# Substitutions in a minibinder against a pyruvate/ketoisovalerate oxidoreductase domain protein

The target is a pyruvate/ketoisovalerate oxidoreductase catalytic domain-containing protein from Bacteria candidate phyla.

Target sequence: MKNKDFNLIVAGVGGQGLVTLLNLVSEAAFSEGLDFKTSELHGLSQRGGSVSVFIRFGKEIFSPIVPKAKANLVIALEEQEALLALEFSSQETIFIINKFQIPTLAENLSSKQIENVLERYKRRSCFLPASDICQKEFSNNVVAGVFLLGYCLGKGLLPLEKKSFEKAIELVLPQKHQALNLKAFELGVASSQKTYVLCNFNPLW

Starting binder sequence: SEEAKKALFKEYSEDLAAKIKIFTEQYKEALAKIDPGDGDALKRAFDSFVSRIKFVVELDVQYYEADLAALN

In silico complex, binder last:
Amino acid sequence: MKNKDFNLIVAGVGGQGLVTLLNLVSEAAFSEGLDFKTSELHGLSQRGGSVSVFIRFGKEIFSPIVPKAKANLVIALEEQEALLALEFSSQETIFIINKFQIPTLAENLSSKQIENVLERYKRRSCFLPASDICQKEFSNNVVAGVFLLGYCLGKGLLPLEKKSFEKAIELVLPQKHQALNLKAFELGVASSQKTYVLCNFNPLW
Amino acid sequence: SEEAKKALFKEYSEDLAAKIKIFTEQYKEALAKIDPGDGDALKRAFDSFVSRIKFVVELDVQYYEADLAALN
Repeated sequence: MKNKDFNLIVAGVGGQGLVTLLNLVSEAAFSEGLDFKTSELHGLSQRGGSVSVFIRFGKEIFSPIVPKAKANLVIALEEQEALLALEFSSQETIFIINKFQIPTLAENLSSKQIENVLERYKRRSCFLPASDICQKEFSNNVVAGVFLLGYCLGKGLLPLEKKSFEKAIELVLPQKHQALNLKAFELGVASSQKTYVLCNFNPLW
Repeated sequence: SEEAKKALFKEYSEDLAAKIKIFTEQYKEALAKIDPGDGDALKRAFDSFVSRIKFVVELDVQYYEADLAALN
């Protein structure tokens, strides 16, 4: 493990399983002997229901607060929510964005509009249809977040071991949900070797 | 059915209790290896234990509520 803190932001809407991702990453980090701190942010957007979780892990983490411009990875479970993470991001940050929307009564942004904003700020982003893939494979799009964790891991974007996530799934998830989530995670890892993402940069993966 | 709802609650309650027991045993093992004079290590172990309990309780409740709604 590098001698550097890793700052992860997961942005989405309530009910999309953000707490699941928070728990899996924290437990994986803990099982590798790393320190971790977390925080949650609710309801700051006009759309309502917005939830962001912040996970920091490393040798010693002194604060749950992700510093401005210090996010390493942003996972957006609902693509419009990605923009809430901009202030925590820099040109070093990678945005992995689920091409999925939960419509609101307010104005809804297209994937193209979201991509244009991220490009204006020179942010590196990739869009992929994780919810659609999970719906097709499992008749269940709520596991899209766990699929994305596997995808990020397989792309080398998360400095944690695959076995640590497998152990975390078996340890923290309710027993009846472990098999499906493990399948979603493994599909994410396998899918990281395929070229069906839309990136605004040339990934060296 | 009321029998299905009762069985669901029992299943989640037992799952949670088992996890709390595991985390508690791991915390006791960690304490046994920490120098009693190392206050920073003791605090980190306690904070990790509390966080892991909080997380699994929160997750268990969310899954239980989702499964319960699916029964209705």

All structures and binding outcomes described here are computed, not measured.

## Step 1: L8S

Binder L8, in helix 1, only grazes target K176. The L8S variant is predicted to keep the affinity of the starting design, which remains the current lead. Serine makes no steady contact, and the salt bridge from binder E11 to target K176 disappears, as does binder Y63's contact with target L173. These interactions appear dispensable.

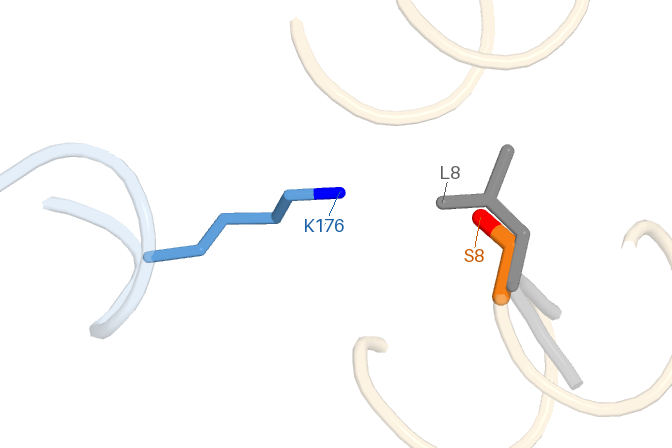
L8S near target K176, with the old side chain gray, the new one orange and target residues blue. In every panel, a dashed line is a polar contact in that particular model; only those that persist from model to model count as bonds in the text.

## Step 2: R52P

Binder R52, in helix 2, forms a salt bridge with target E27 and lies against F30. Modelling R52P suggests much poorer binding, and it is rejected. No reliable bound arrangement emerges. Proline removes the charge and lacks a backbone NH, so it may also distort the helix.

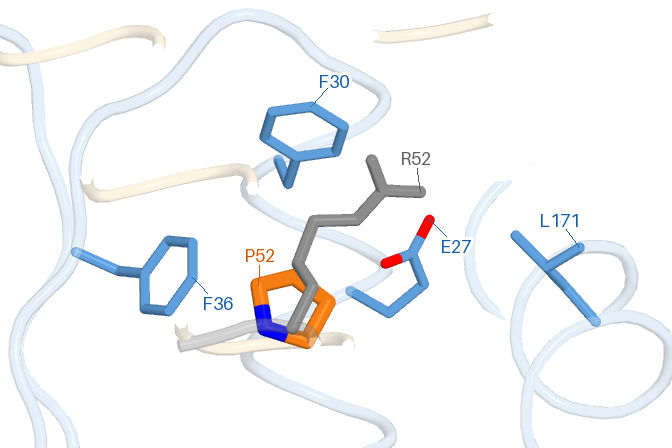
R52P with target E27, F30, F36 and L171.

## Step 3: F23Y and D67G

Binder F23, in helix 1, touches target L171, while binder D67, in helix 2, forms a salt bridge with target K176 and a hydrogen bond with H177. The double variant is expected to bind far more weakly than the current lead and is dropped. Its position on the target is uncertain. Glycine cannot make aspartate's polar contacts, but this step does not separate the two substitutions.

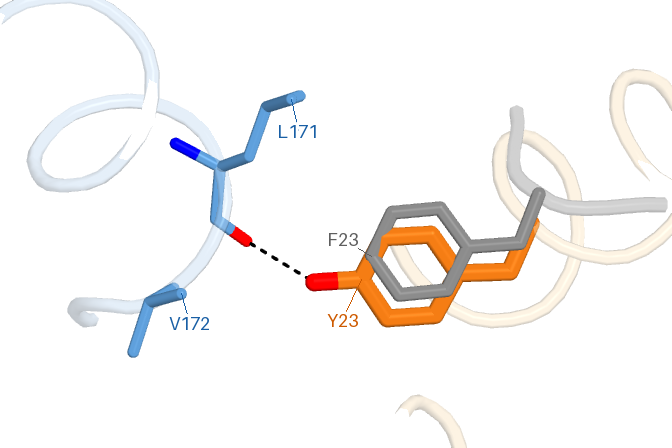
F23Y with target L171 and V172.

## Step 4: Y63N

Binder Y63, in helix 2, hydrogen-bonds to target T20 and rests against L173, P174 and H177. With Y63N, predicted affinity falls sharply, and tyrosine stays. The model finds no dependable complex. Asparagine is probably too small and polar to replace the ring against this target loop.

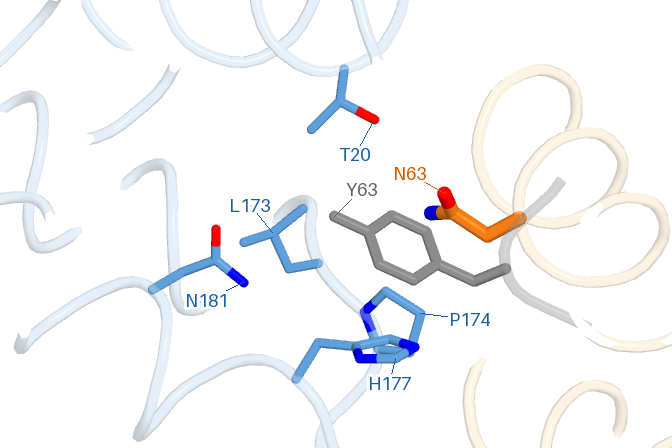
Y63N with target T20, L173, P174, H177 and N181.

## Step 5: K19M and F55M

Binder K19, in helix 1, touches target V172 and hydrogen-bonds to the backbones of V172 and L173. Binder F55, in helix 2, covers target L22, N23, S26, F36 and T38. The computed call on the pair is neutral, and neither substitution is kept. M19 retains only the packing against V172. M55 touches L22, S26 and F36, and its backbone hydrogen-bonds to N23. Neither the lysine amine nor the phenyl ring seems essential, although opposing effects could cancel.

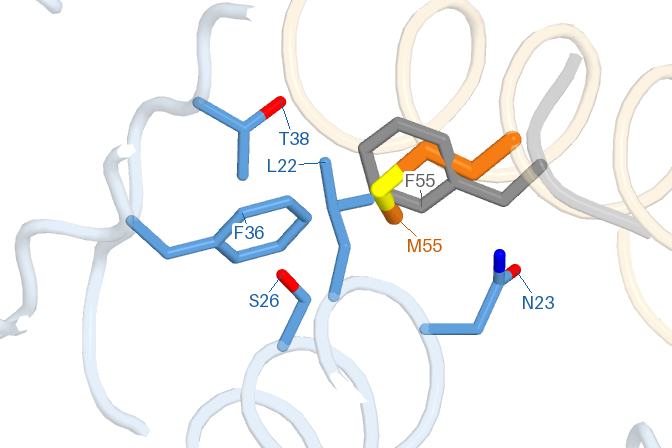
F55M with target L22, N23, S26, F36 and T38.

## Step 6: S48A and Q62E

In binder helix 2, S48 touches target F30 and Q62 touches target V19. The double variant is predicted to gain affinity and becomes the current lead. A48 meets both F30 and F36, while E62 stays against V19. Binder D15 now touches target P174, whereas binder E58 and Y63 lose contact with target V19 and L173, respectively. Alanine favors helices and plausibly suits the aromatic patch better than serine, but the gain belongs to the pair.

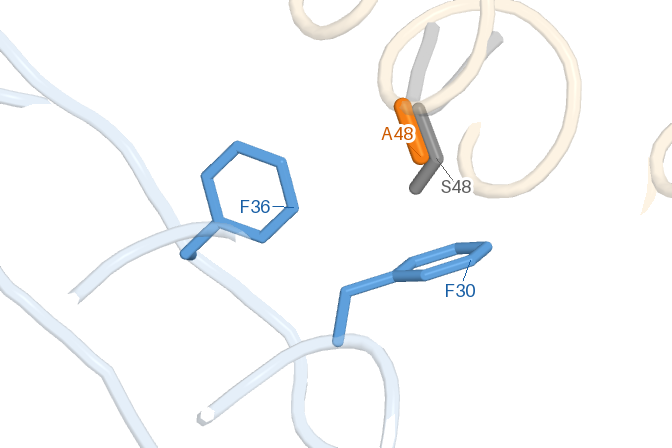
S48A with target F30 and F36.

## Step 7: Y63H

In the current lead, binder Y63 lies against target P174 and H177. Modelling Y63H suggests much poorer binding, so it is discarded. Histidine keeps these contacts, though binder E62 leaves target V19. The contacts hardly explain so large a loss; the smaller, more polar ring may bury less surface.

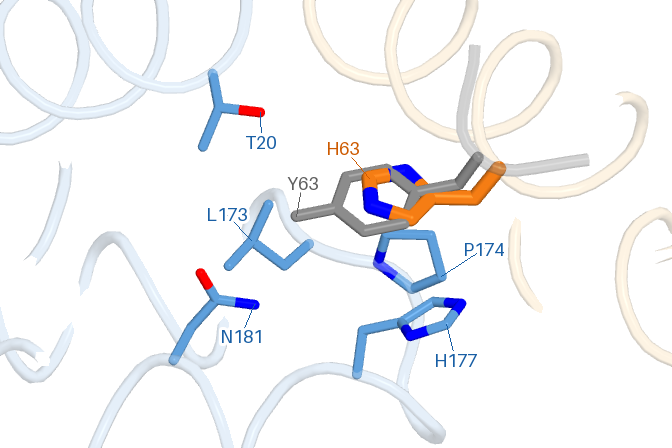
Y63H with target T20, L173, P174, H177 and N181.

## Step 8: Y63S

Y63S replaces the same binder ring, set against target P174 and H177, with a short side chain. The variant is expected to bind far more weakly than the current lead and is rejected. Serine scarcely reaches either residue. Binder K19 gains target L171 but loses its hydrogen bond to V172, binder E11 loses its salt bridge, and binder L59 leaves target V19. Bulk at position 63 seems to steady the surrounding interface.

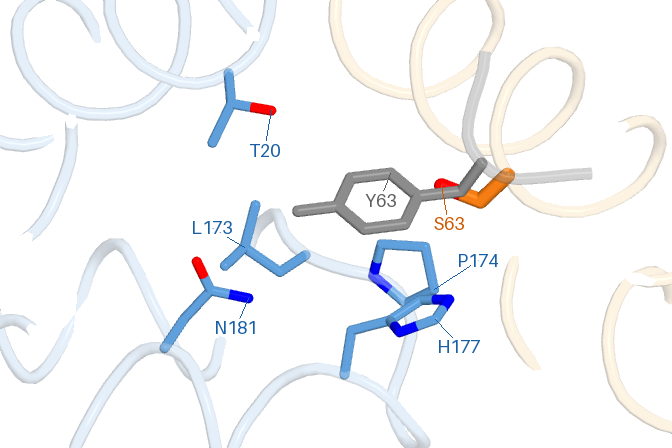
Y63S with target T20, L173, P174, H177 and N181.

## Step 9: E11D and R44Y

Binder E11, in helix 1, forms a salt bridge with target K176, and binder R44, in helix 2, forms one with target E60. Predicted affinity decreases for the pair, which is not kept. The shorter D11 makes no steady contact. Y44 touches target D35 and hydrogen-bonds to the L34 backbone, while binder V56 leaves target V172. The lost charge pairs may matter, but neither substitution is isolated, and the E11 bridge vanished without apparent cost in step 1.

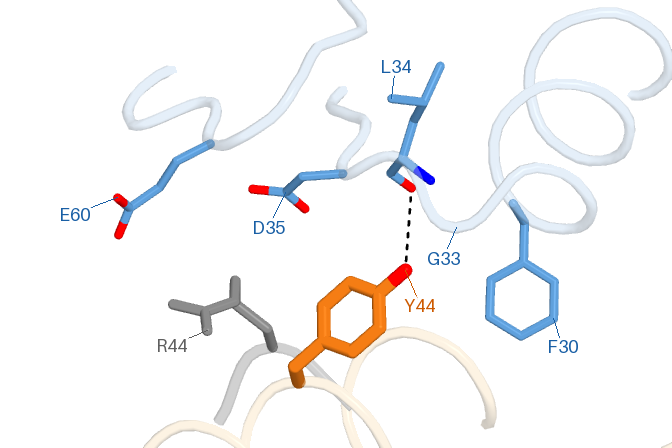
R44Y with target F30, G33, L34, D35 and E60.

## Step 10: I22T

Binder I22, in helix 1, sits against target L171. The computed effect of I22T is unfavorable, and isoleucine stays. Threonine has no stable target contact, and binder K19 loses its hydrogen bond to target V172, although binder E58 regains target V19. The target leucine probably needs a larger, nonpolar partner.

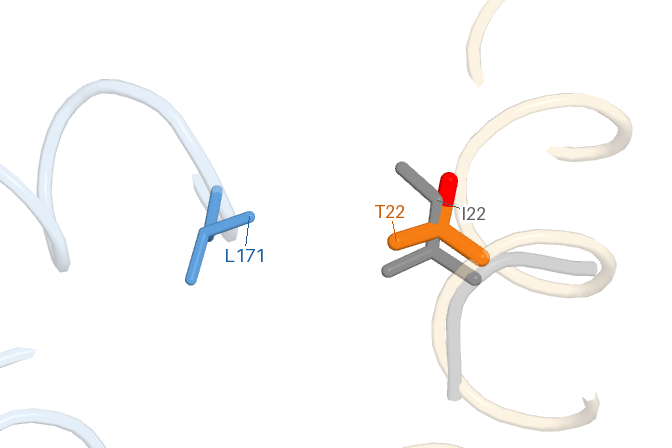
I22T with target L171.

## Step 11: L59Y

Binder L59, in helix 2, nestles among target V19, T20, N23, V172 and L173. The L59Y variant is predicted to lose much of its affinity and is dropped. It cannot be placed on the target with confidence. This enclosed, largely nonpolar site may have no room for a rigid ring and its hydroxyl.

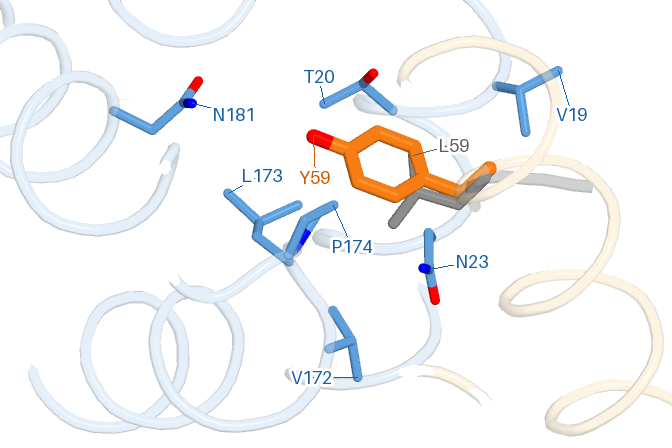
L59Y with target V19, T20, N23, V172, L173, P174 and N181.

## Step 12: E58W and Y63W

Binder E58, in helix 2, lies near the like-charged target E40, and binder Y63 touches target P174 and H177. Modelling the pair suggests essentially unchanged binding, and the current lead stands. W58 rests against V19 and E40, while W63 keeps tyrosine's contacts and hydrogen-bonds to target T20. Binder F55 loses a backbone hydrogen bond to target N23, and binder L59 leaves target V172. A large aromatic seems acceptable at position 63, though W58 could be offsetting a cost.

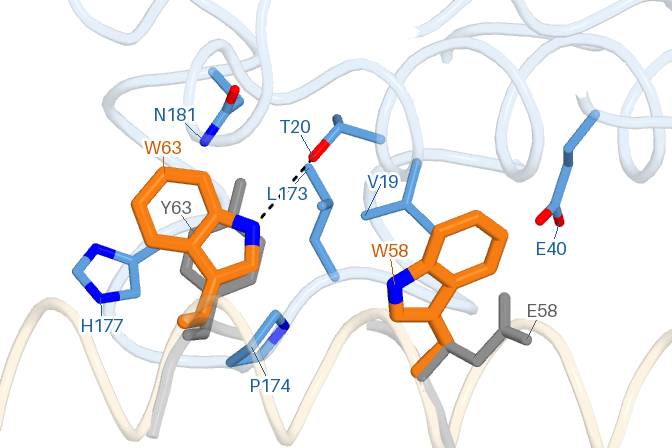
Y63W and E58W with target V19, T20, E40, L173, P174, H177 and N181.

## Step 13: D15Y

Binder D15, in helix 1, touches target P174. The D15Y variant is expected to bind on par with the current lead and is not adopted. Tyrosine reaches both P174 and Q175. Binder Y63 regains target L173, while binder F55 no longer packs against target N23. The position appears tolerant, with little to gain from a ring.

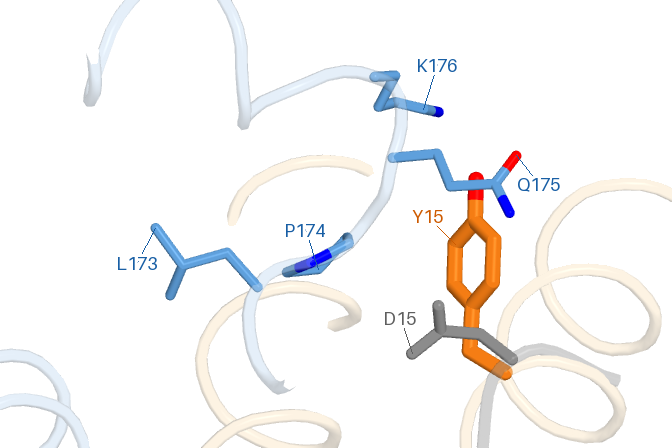
D15Y with target L173, P174, Q175 and K176.

## Step 14: Y12P

Binder Y12, in helix 1, lies along target P174 and K176 and hydrogen-bonds to H177. With Y12P, predicted affinity drops steeply, so tyrosine stays. Proline makes no lasting contact. Binder D15 also leaves target P174, and binder K19 and F55 lose hydrogen bonds to target V172 and N23, respectively. Both the missing ring and a disturbed helix could contribute.

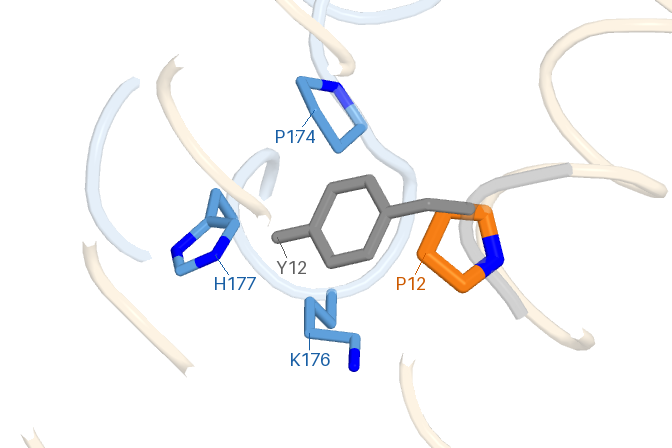
Y12P with target P174, K176 and H177.

## Step 15: D67Q

Binder D67 pairs its charge with target K176 and hydrogen-bonds to H177. The computed call on D67Q is strongly unfavorable, and it is rejected. No trustworthy complex is obtained. Glutamine can hydrogen-bond but is longer and uncharged, so this site probably needs the compact carboxylate, consistent with the result of step 3.

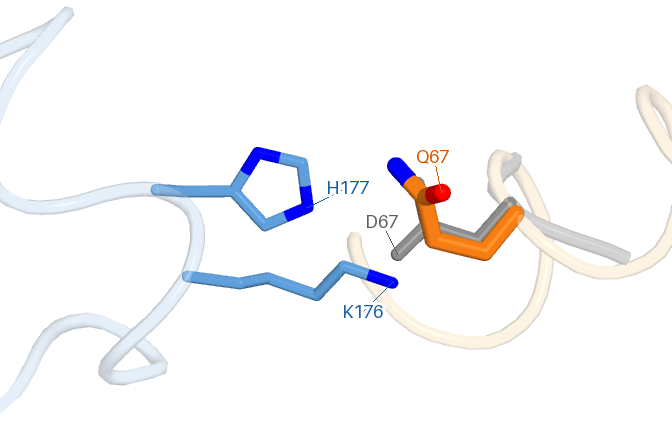
D67Q laid onto the earlier design's pose, with target K176 and H177.

## Step 16: K28Q

Binder K28, in helix 1, has no steady contact with the target. The K28Q variant is predicted to keep the affinity of the current lead and is not carried forward. Glutamine makes no steady contact either, presumably because the position lies outside the interface.

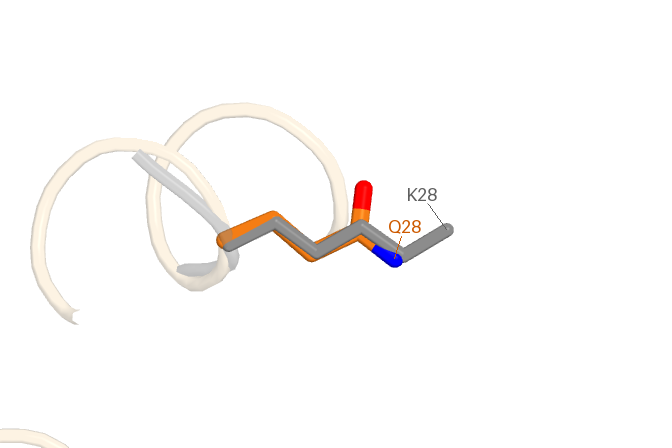
K28Q, with no target residue close enough to be drawn.

## Step 17: F23Y

F23Y, now on its own, adds a hydroxyl to the binder ring that touches target L171. Modelling suggests poorer binding, and phenylalanine stays. Tyrosine keeps the contact and hydrogen-bonds to the L171 backbone. Binder K19 and Y63 gain target L171 and L173, respectively, but K19's hydrogen bond and binder V56's contact with target V172 are lost, and binder E62 leaves target V19. Accommodating the hydroxyl may cost more than its bond returns. The loss is milder than in step 3, suggesting that D67G contributed there.

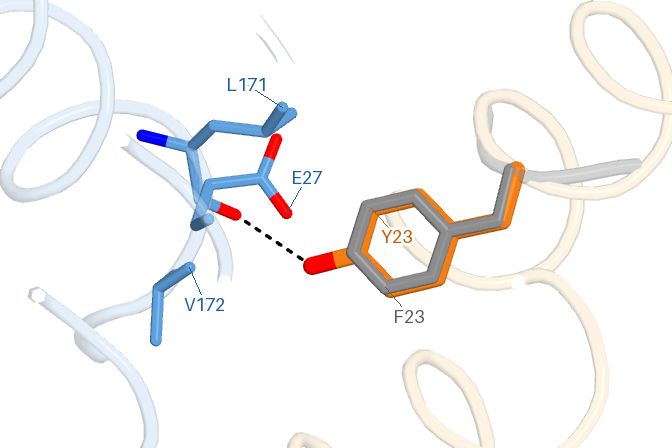
F23Y with target E27, L171 and V172.

## Step 18: F55N

Binder F55 covers target L22, N23, S26, F36 and T38, and its backbone hydrogen-bonds to N23. The F55N variant is expected to bind more strongly and becomes the current lead. Asparagine keeps the L22 contact and the backbone bond, and adds a hydrogen bond to T38. Binder R52 now lies against target E27 and F36, and the backbone of binder V56 bonds to target N23. A small amide may suit this partly polar patch and let helix 2 settle closer. Methionine in step 5 likewise hinted that the ring is unnecessary.

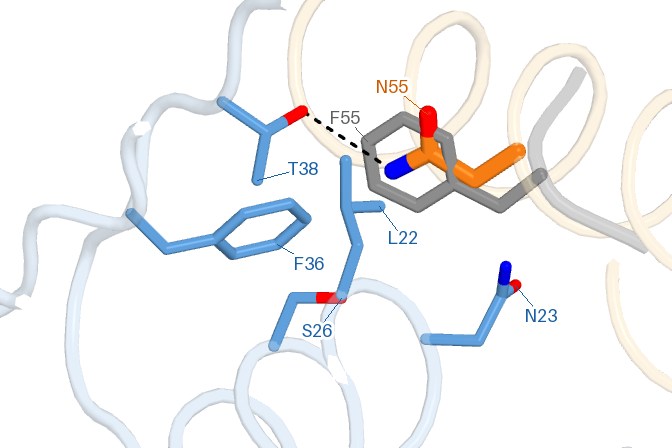
F55N with target L22, N23, S26, F36 and T38.

## Final design

The best design carries S48A, F55N and Q62E. It has a confidently modelled interface and is predicted to bind far better than the starting design.

Final binder sequence: SEEAKKALFKEYSEDLAAKIKIFTEQYKEALAKIDPGDGDALKRAFDAFVSRIKNVVELDVEYYEADLAALN

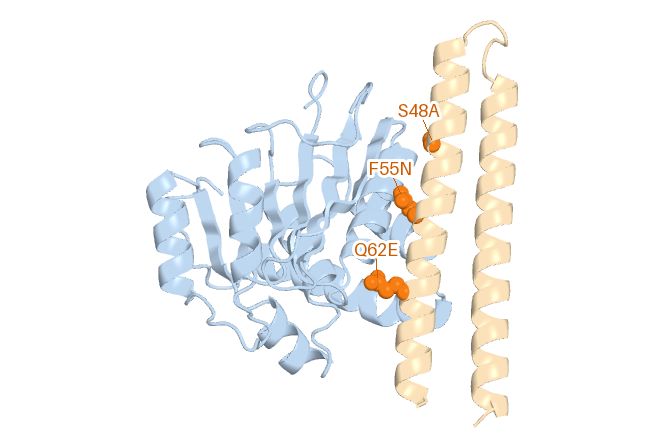
The final complex, with the target pale blue, the binder pale orange and side chains that differ from the start as orange spheres.

## What the target wants from a binder

Around target P174, K176 and H177, the predictions favor a large aromatic at binder position 63, aspartate at 67 and retention of Y12. At the nonpolar surface of target L171–L173 and V19, they favor binder I22, F23 and L59. Further along helix 2, they favor asparagine at 55 for target T38, retention of R52 opposite target E27, and A48 together with E62. Binder R44 may be worth keeping opposite target E60, whereas binder positions 8, 15 and 28 tolerate the changes tried.

The predictions argue against proline in the contacting helices, smaller polar residues at binder positions 22 and 63, tyrosine at 23 or 59, and loss of the charge at 67. An added hydrogen bond appears to help only when the neighboring contacts survive it.